# Nanobody designs against a Rhizobium DUF7007 domain-containing protein

Target: MAVIYADGIVFHMTSGHGGLHLSADRNTKVHPLLRKDTPWYEEDCEWTIVAVTFPDLFTAYERSMAEKTVRNIWPYAWEMIHGCVLAEGESWAKDRRAFD

Starting nanobody (the binder, numbered sequentially): QVQLQESGGGLVQAGGSLRLSCAASGTTLSFNFTGWYRQAPGKERELVAGIFPFGITFYADSVKGRFTISRDNAKNTVYLQMNSLKPEDTAVYYCAVLDREYSTNLDDPDYWGQGTQVTVSS

Computed backbone of the complex, before any changes:
């Protein structure tokens, strides 16, 4: 089963899992620090990379959640992309690494 | 042709629980936004809870912690578990689907069920 989000961006659902498939042209638009080395962005959290890259394809609520997820899971990519340093409490993954 | 069949409404005492179901045909719920909307007499319809293709959920502040939305992809059905019900939850509850591939307007879903009455007595 599949749904076209846009030219070159297709959501696929199989029994047990799903993901977004990006064409080569679409994948080059993903920031290098977030870009996968495959065309597949898994539905669990990697869809958030697609949502921050192509926000017009998602609702405002989804965009907000995707930004929070990218910041929380990939804080160092977020910092490099936005030219900032995330503070304590702003990223779950960064806070855990500081604790360890 | 898209059809949405709600069930599970009824009369319940305050503090009680109900589980609403929305069975869909003609659309695949795992690819679309599905929401539960409610309309009380004299009030505008409001989005109460929603579930998105990637499994993230939305809840109105008035129901957070009491209501849980879920989806069974094999049955193409969305559920709303409503716990700790209050008289102010009394309304007609509608299932609605935003099924255009990249529509982003949650205030204007494409398909609606006929609604199911939920009445919470004090």
């Amino acid at each position: 089963m599949a749904v076209i989000y846009a030219d070159g961006i297709v959501f696929h659902m199989t029994s047990g899992h799903g993901g977004l498939h990006l064409s080569a042209d679409r994948n080059t638009k993903v920031h290098p620090l977030l870009r996968k080395d495959t065309p597949w962005y898994e539905e669990d959290c990697e869809w958030t990379i697609v949502a921050v890259t192509f926000p017009d394809l998602f609702t405002a609520y989804e965009r907000s959640m995707a930004e929070k997820t990218v910041r929380n899971i990939w804080p160092y990519a977020w910092e490099m992309i936005h030219g900032c340093v995330l503070a304590e409490g702003e990223s779950w993954a960064k806070d855990r690494r500081a604790f360890d | 042709q898209v059809q949405l069949q709600e069930s599970g409404g009824g009369l319940v005492q305050a503090g009680g629980s109900l589980r609403l179901s929305c069975a869909a045909s003609g659309t695949t719920l795992s690819f679309n936004f599905t929401g539960w909307y409610r309309q009380a007499p004299g009030k505008e319809r409001e989005l109460v809870a929603g579930i998105f293709p990637f499994g993230i959920t939305f809840y109105a502040d008035s129901v957070k912690g009491r209501f849980t939305i879920s989806r069974d992809n094999a049955k193409n059905t969305v559920y709303l578990q409503m716990n700790s019900l209050k008289p102010e939850d009394t309304a007609v509850y509608y299932c609605a689907v935003l099924d255009r591939e990249y529509s982003t307007n949650l205030d204007d879903p494409d398909y609606w069920g006929q609604g199911t009455q939920v009445t919470v007595s004090s």

All structures and outcomes here came from computation, and none from an experiment.

## Design 1: N32→H/T104→L

In the starting binder, the first baseline, N32 in CDR1 had no steady target contact, while T104 in CDR3 packed against target F58 and T59. The double mutant underperformed in silico. It could not be placed reliably, so neither mutation could be singled out.

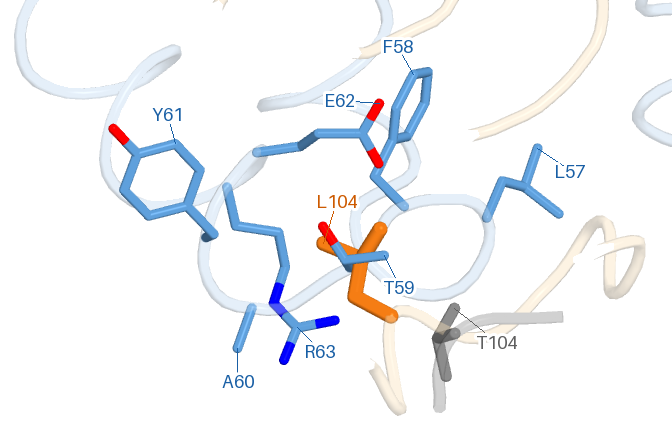
T104→L overlaid on the baseline pose near target F58 and T59, with the old side chain gray, the new one orange and target residues blue. Throughout, dashed lines are the polar contacts of just the one model drawn; some don't hold up in repeat predictions, and the text doesn't count them.

## Design 2: L29→S/I56→L

Binder L29 in CDR1 made no lasting contact; I56 in CDR2 lay against target W47, Y61, E62 and M65. Predicted affinity rose, and this became the baseline. S29 stayed free and L56 kept all four partners. The pose shifted, bringing binder F54 onto target E62 and loosening binder F31 from target M1, A2 and V3. Leucine may fit this largely hydrophobic patch better, though S29 could have contributed.

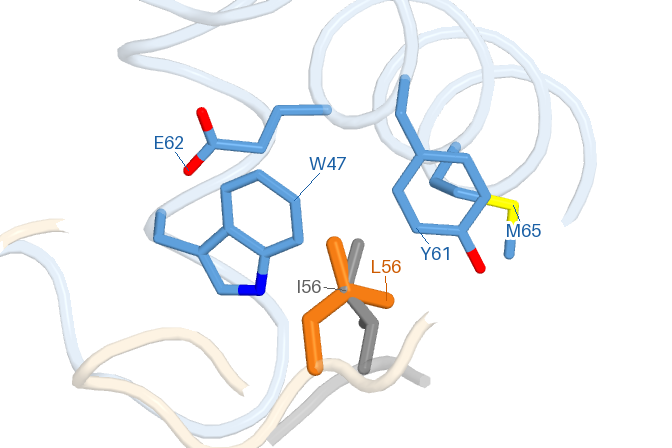
I56→L among target W47, Y61, E62 and M65.

## Design 3: F31→Y/T104→Y

Binder F31 now only grazed target V3, and T104 rested on target L57, F58 and T59. The pair was computed to be strongly unfavorable. No reliable pose emerged, although crowding by a bulky ring at 104 was plausible.

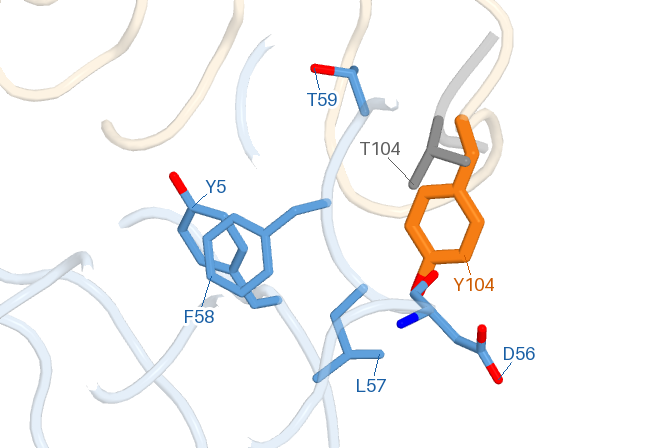
T104→Y overlaid on the baseline pose near target L57, F58 and T59.

## Design 4: F31→I

This mutation alone replaced the binder ring that brushed target V3. It was predicted to be neutral and was not kept. I31 was equally peripheral, suggesting the ring mattered little. A new hydrogen bond from binder R100 to the backbone of target Y5 brought no evident gain.

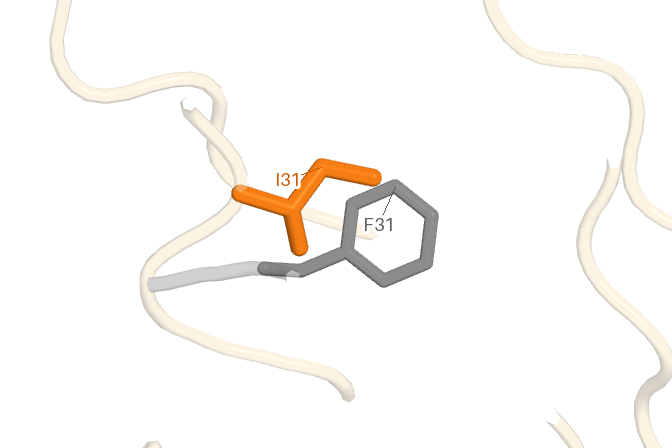
F31→I, with no target residue near enough to draw.

## Design 5: F54→M

Binder F54 in CDR2 sat among target F11, E43, W47 and E62. The methionine variant outperformed the baseline in silico and replaced it. M54 kept the first three partners and lost E62. A flexible, unbranched side chain probably settled between the target's aromatic rings more easily than another ring did.

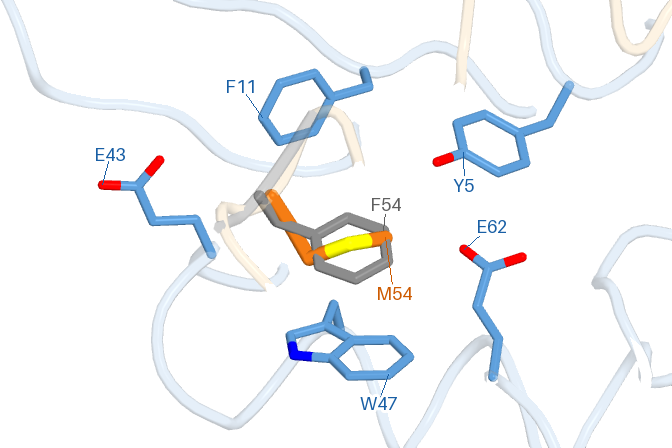
F54→M near target F11, E43, W47 and E62.

## Design 6: S29→A/F52→L

Binder S29 had no stable partner, whereas F52 in CDR2 packed against target Y61 and E62. Predicted affinity fell sharply, and the binding pose was uncertain. Losing the ring beside Y61 seemed the likelier cause, but it was not isolated.

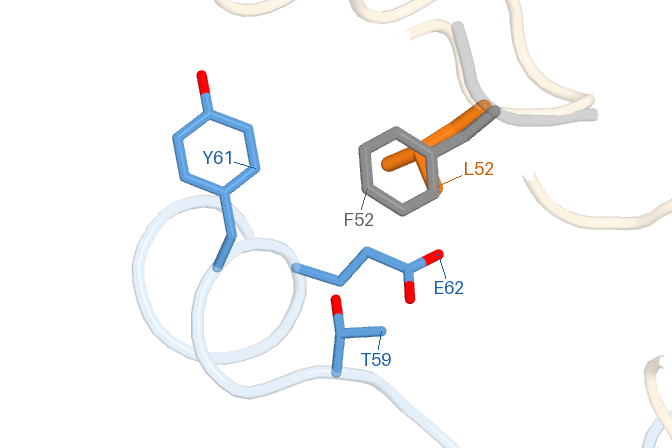
F52→L overlaid on the baseline pose near target T59, Y61 and E62.

## Design 7: L98→D/R100→W

In binder CDR3, L98 skimmed target T59, while R100 lay against target Y5 and formed a salt bridge with E62. The combination was predicted to be highly deleterious and gave no dependable pose. Removing a positive charge and adding a negative one may have disfavored the approach to E62.

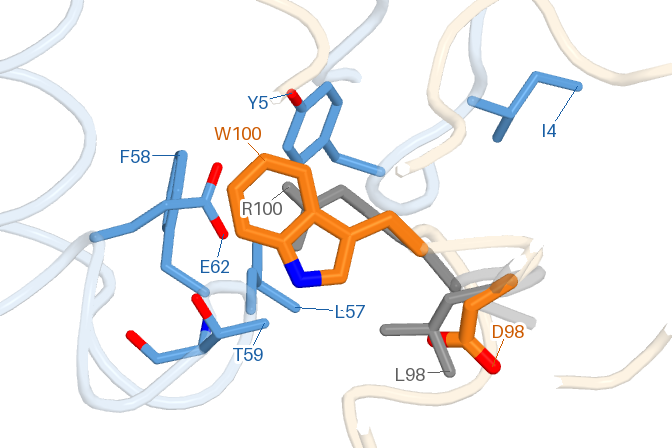
L98→D/R100→W overlaid on the baseline pose near target Y5, T59 and E62.

## Design 8: S29→H/L56→I

Binder S29 was still unengaged, and L56 contacted target W47, Y61, E62 and M65. This design badly underperformed in silico, with no trustworthy pose. Together with design 2, it suggested a preference for leucine over β-branched isoleucine, although position 29 changed both times.

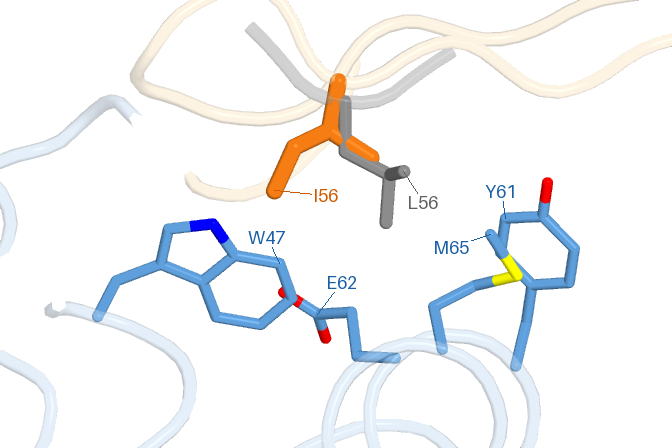
L56→I overlaid on the baseline pose near target W47, Y61, E62 and M65.

## Design 9: M54→Y/R100→V

Binder M54 touched target F11, E43 and W47, and R100 met target Y5 and E62. Predicted affinity dropped steeply. The pose was unresolved, but either a rigid ring at 54 or the loss of arginine's charge could have been responsible.

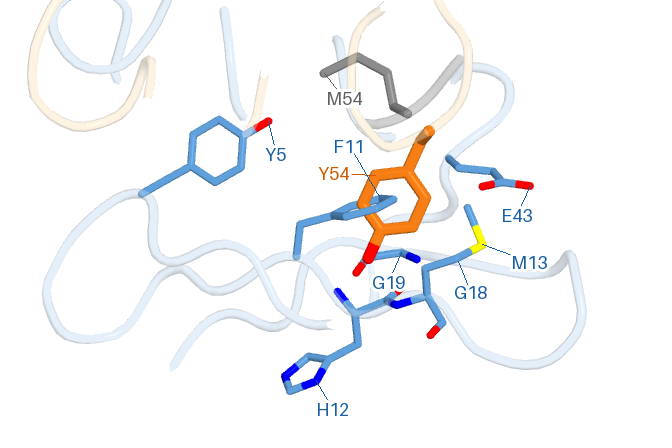
M54→Y overlaid on the baseline pose near target Y5, F11 and E43.

## Design 10: F31→Y/N32→H

Both binder residues made only glancing contacts, F31 with target V3 and N32 with V3 and Y5. The pair was computed to be favorable and became the baseline. Y31 remained peripheral, while H32 packed against V3 and Y5 and hydrogen-bonded to the backbone of target I4. Histidine's polar ring plausibly suited this strand, though it was not tested alone. In hindsight, this cast suspicion on position 104 in designs 1 and 3, albeit on different baselines.

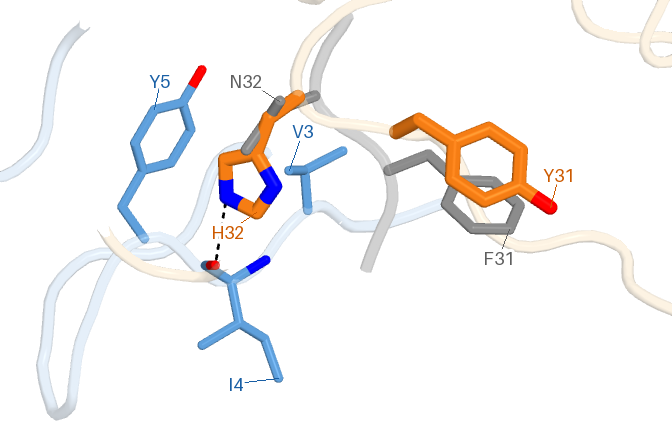
F31→Y/N32→H beside target V3, I4 and Y5.

## Design 11: S30→R/M54→I

Binder S30 in CDR1 lay against target M1 and V3, and M54 against F11, E43 and W47. The mutations were predicted to be deleterious. R30 held no steady contact, and the shorter, branched I54 lost E43. These losses apparently outweighed a new backbone hydrogen bond between binder S29 and target I4.

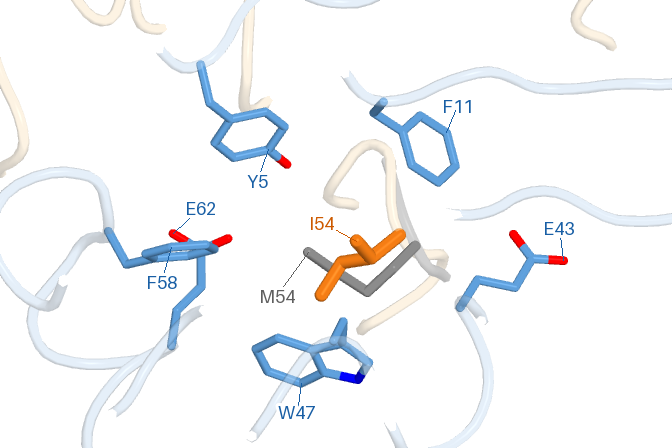
M54→I near target F11, E43 and W47.

## Design 12: L98→G/T104→G

Binder L98 and T104 each lightly touched target T59. With both side chains removed, predicted affinity fell. G98 lost contact, and G104 only brushed target T59 and A60. Binder M54 also left target F11, and binder L106 left T59, perhaps because the glycines loosened CDR3.

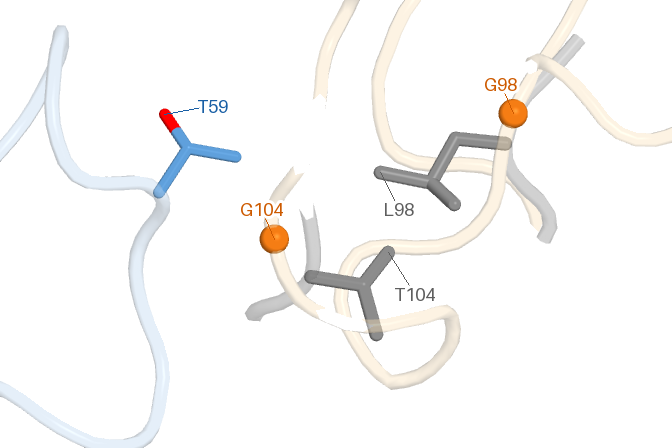
L98→G/T104→G near target T59.

## Design 13: F58→Y

Binder F58 in CDR2 packed against target Y61. Adding a hydroxyl left predicted affinity essentially unchanged, and the baseline stood. Y58 kept the same contact, so the hydroxyl seemed to add nothing.

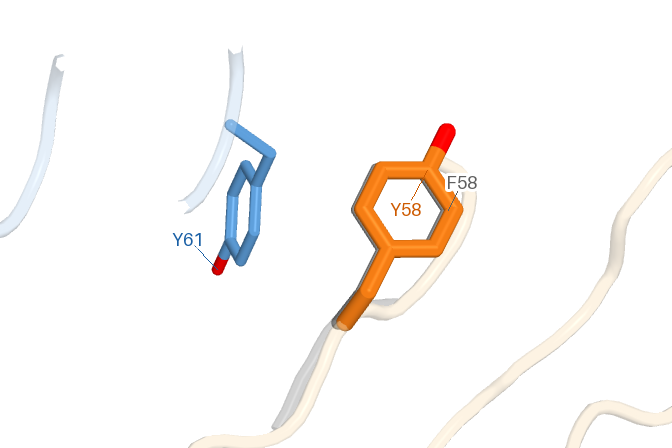
F58→Y against target Y61.

## Design 14: P53→L/F58→Y

Binder P53 in CDR2 rested on target V3 and F11, and binder F58 on target Y61. The design was computed to be very unfavorable. Y58 kept its partner, but the pose shifted: L53 added target Y5, binder M54 added Y5 and L20, and binder H32 lost its hydrogen bond to target I4. Since F58→Y alone was neutral, P53→L was the likely cause, perhaps through added bulk or lost loop rigidity.

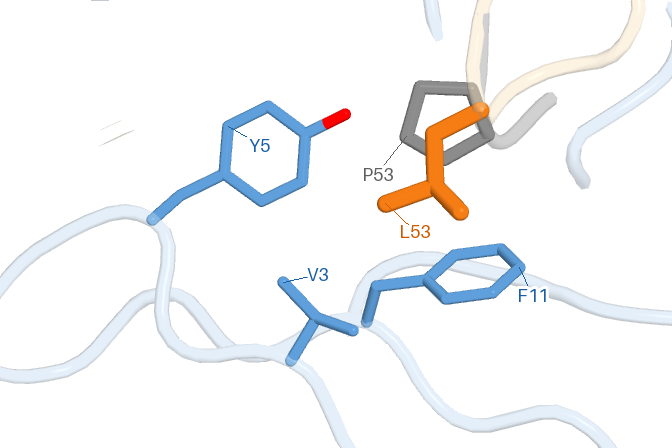
P53→L near target V3, Y5 and F11.

## Design 15: F58→S/S103→D

Binder F58 leaned on target Y61, while S103 in CDR3 had no regular partner. The variant underperformed by a wide margin in silico and could not be positioned reliably. Serine likely offered Y61 too little surface, though the added charge might also have hurt.

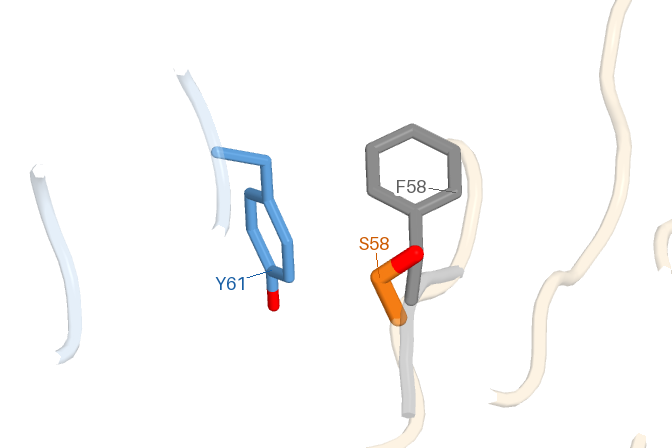
F58→S overlaid on the baseline pose near target Y61.

## Design 16: H32→L/F52→N

Binder H32 engaged target V3, I4 and Y5, and F52 covered target Y61 and E62. Predicted affinity fell substantially. L32 kept only Y5, and N52 traded its packing for a hydrogen bond to E62. In the shifted pose, binder F33 reached target T59 and Y61, and binder L47 reached Y61, but binder L56 lost Y61, E62 and M65. The new contacts apparently could not replace the old.

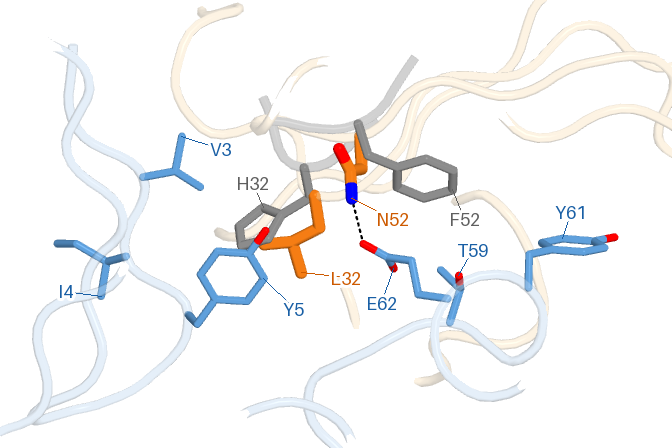
H32→L/F52→N near target V3, I4, Y5, Y61 and E62.

## Design 17: M54→F/F58→Y

Binder M54 nestled against target F11, E43 and W47, and binder F58 against target Y61. This pair was predicted to be strongly deleterious. Y58 retained Y61 and F54 added target L20, but binder H32 lost both V3 and its bond to I4. Given designs 5 and 13, the ring at 54 was probably responsible, perhaps by displacing CDR1.

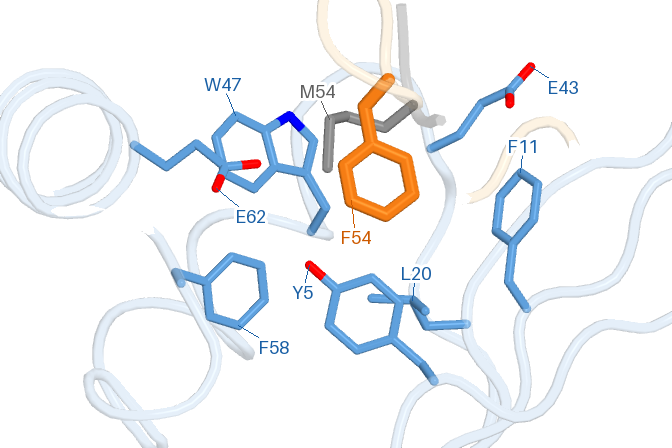
M54→F near target F11, L20, E43 and W47.

## Design 18: F58→I/Y102→I

Binder F58 contacted target Y61, and Y102 in CDR3 just reached target L57. The double mutant was computed to be unfavorable. I58 still met Y61, I102 lost contact, and binder R100 gained packing against target Y5. Either lost ring might have mattered; the contacts did not settle which.

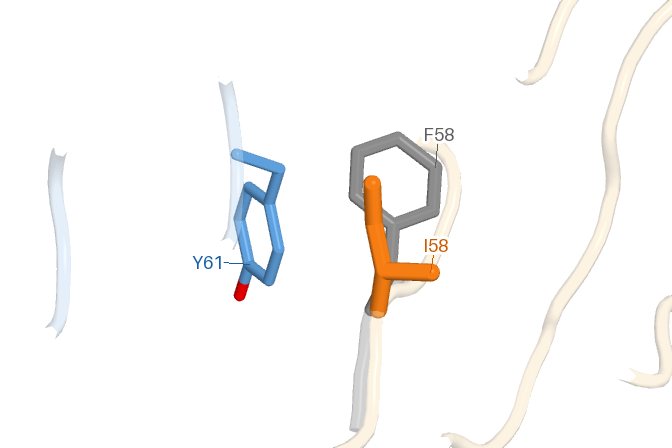
F58→I against target Y61.

## The best design

Design 10 was the best overall, carrying L29→S/F31→Y/N32→H/F54→M/I56→L. It far outperformed the starting nanobody in silico, and its interface was predicted with moderate confidence.

Final sequence: QVQLQESGGGLVQAGGSLRLSCAASGTTSSYHFTGWYRQAPGKERELVAGIFPMGLTFYADSVKGRFTISRDNAKNTVYLQMNSLKPEDTAVYYCAVLDREYSTNLDDPDYWGQGTQVTVSS

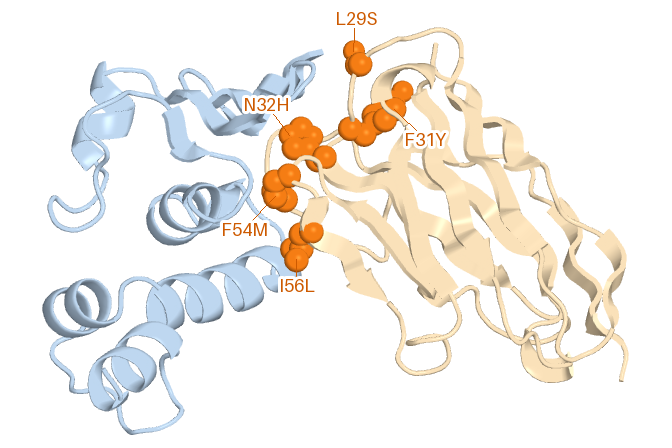
The final complex, with the target pale blue, the binder pale orange and side chains that differ from the start as orange spheres.

## What the predictions favored for this target

Binder CDR2 carried most of the interface. The predictions favored flexible methionine at 54, against target F11, E43 and W47, and proline at 53, against V3 and F11. Around target Y61, they favored leucine at 56, phenylalanine at 52 and either phenylalanine or tyrosine at 58, alongside a backbone hydrogen bond from binder T57.

Along the target's N-terminal strand, the preferred binder had a small serine at 30 and histidine at 32, which combined packing with a hydrogen bond to I4. Position 31 appeared tolerant. Binder framework N73 and CDR3 L106 added contacts with target M1 and T59, respectively.

The predictions argued most clearly against an aromatic ring at binder position 54 and leucine at 53. Tested only in pairs, and so less certainly to be avoided, were isoleucine at 54 or 56, nonaromatic residues at 52 or 58, bulky residues or glycine at 104, and replacement of L98 or R100.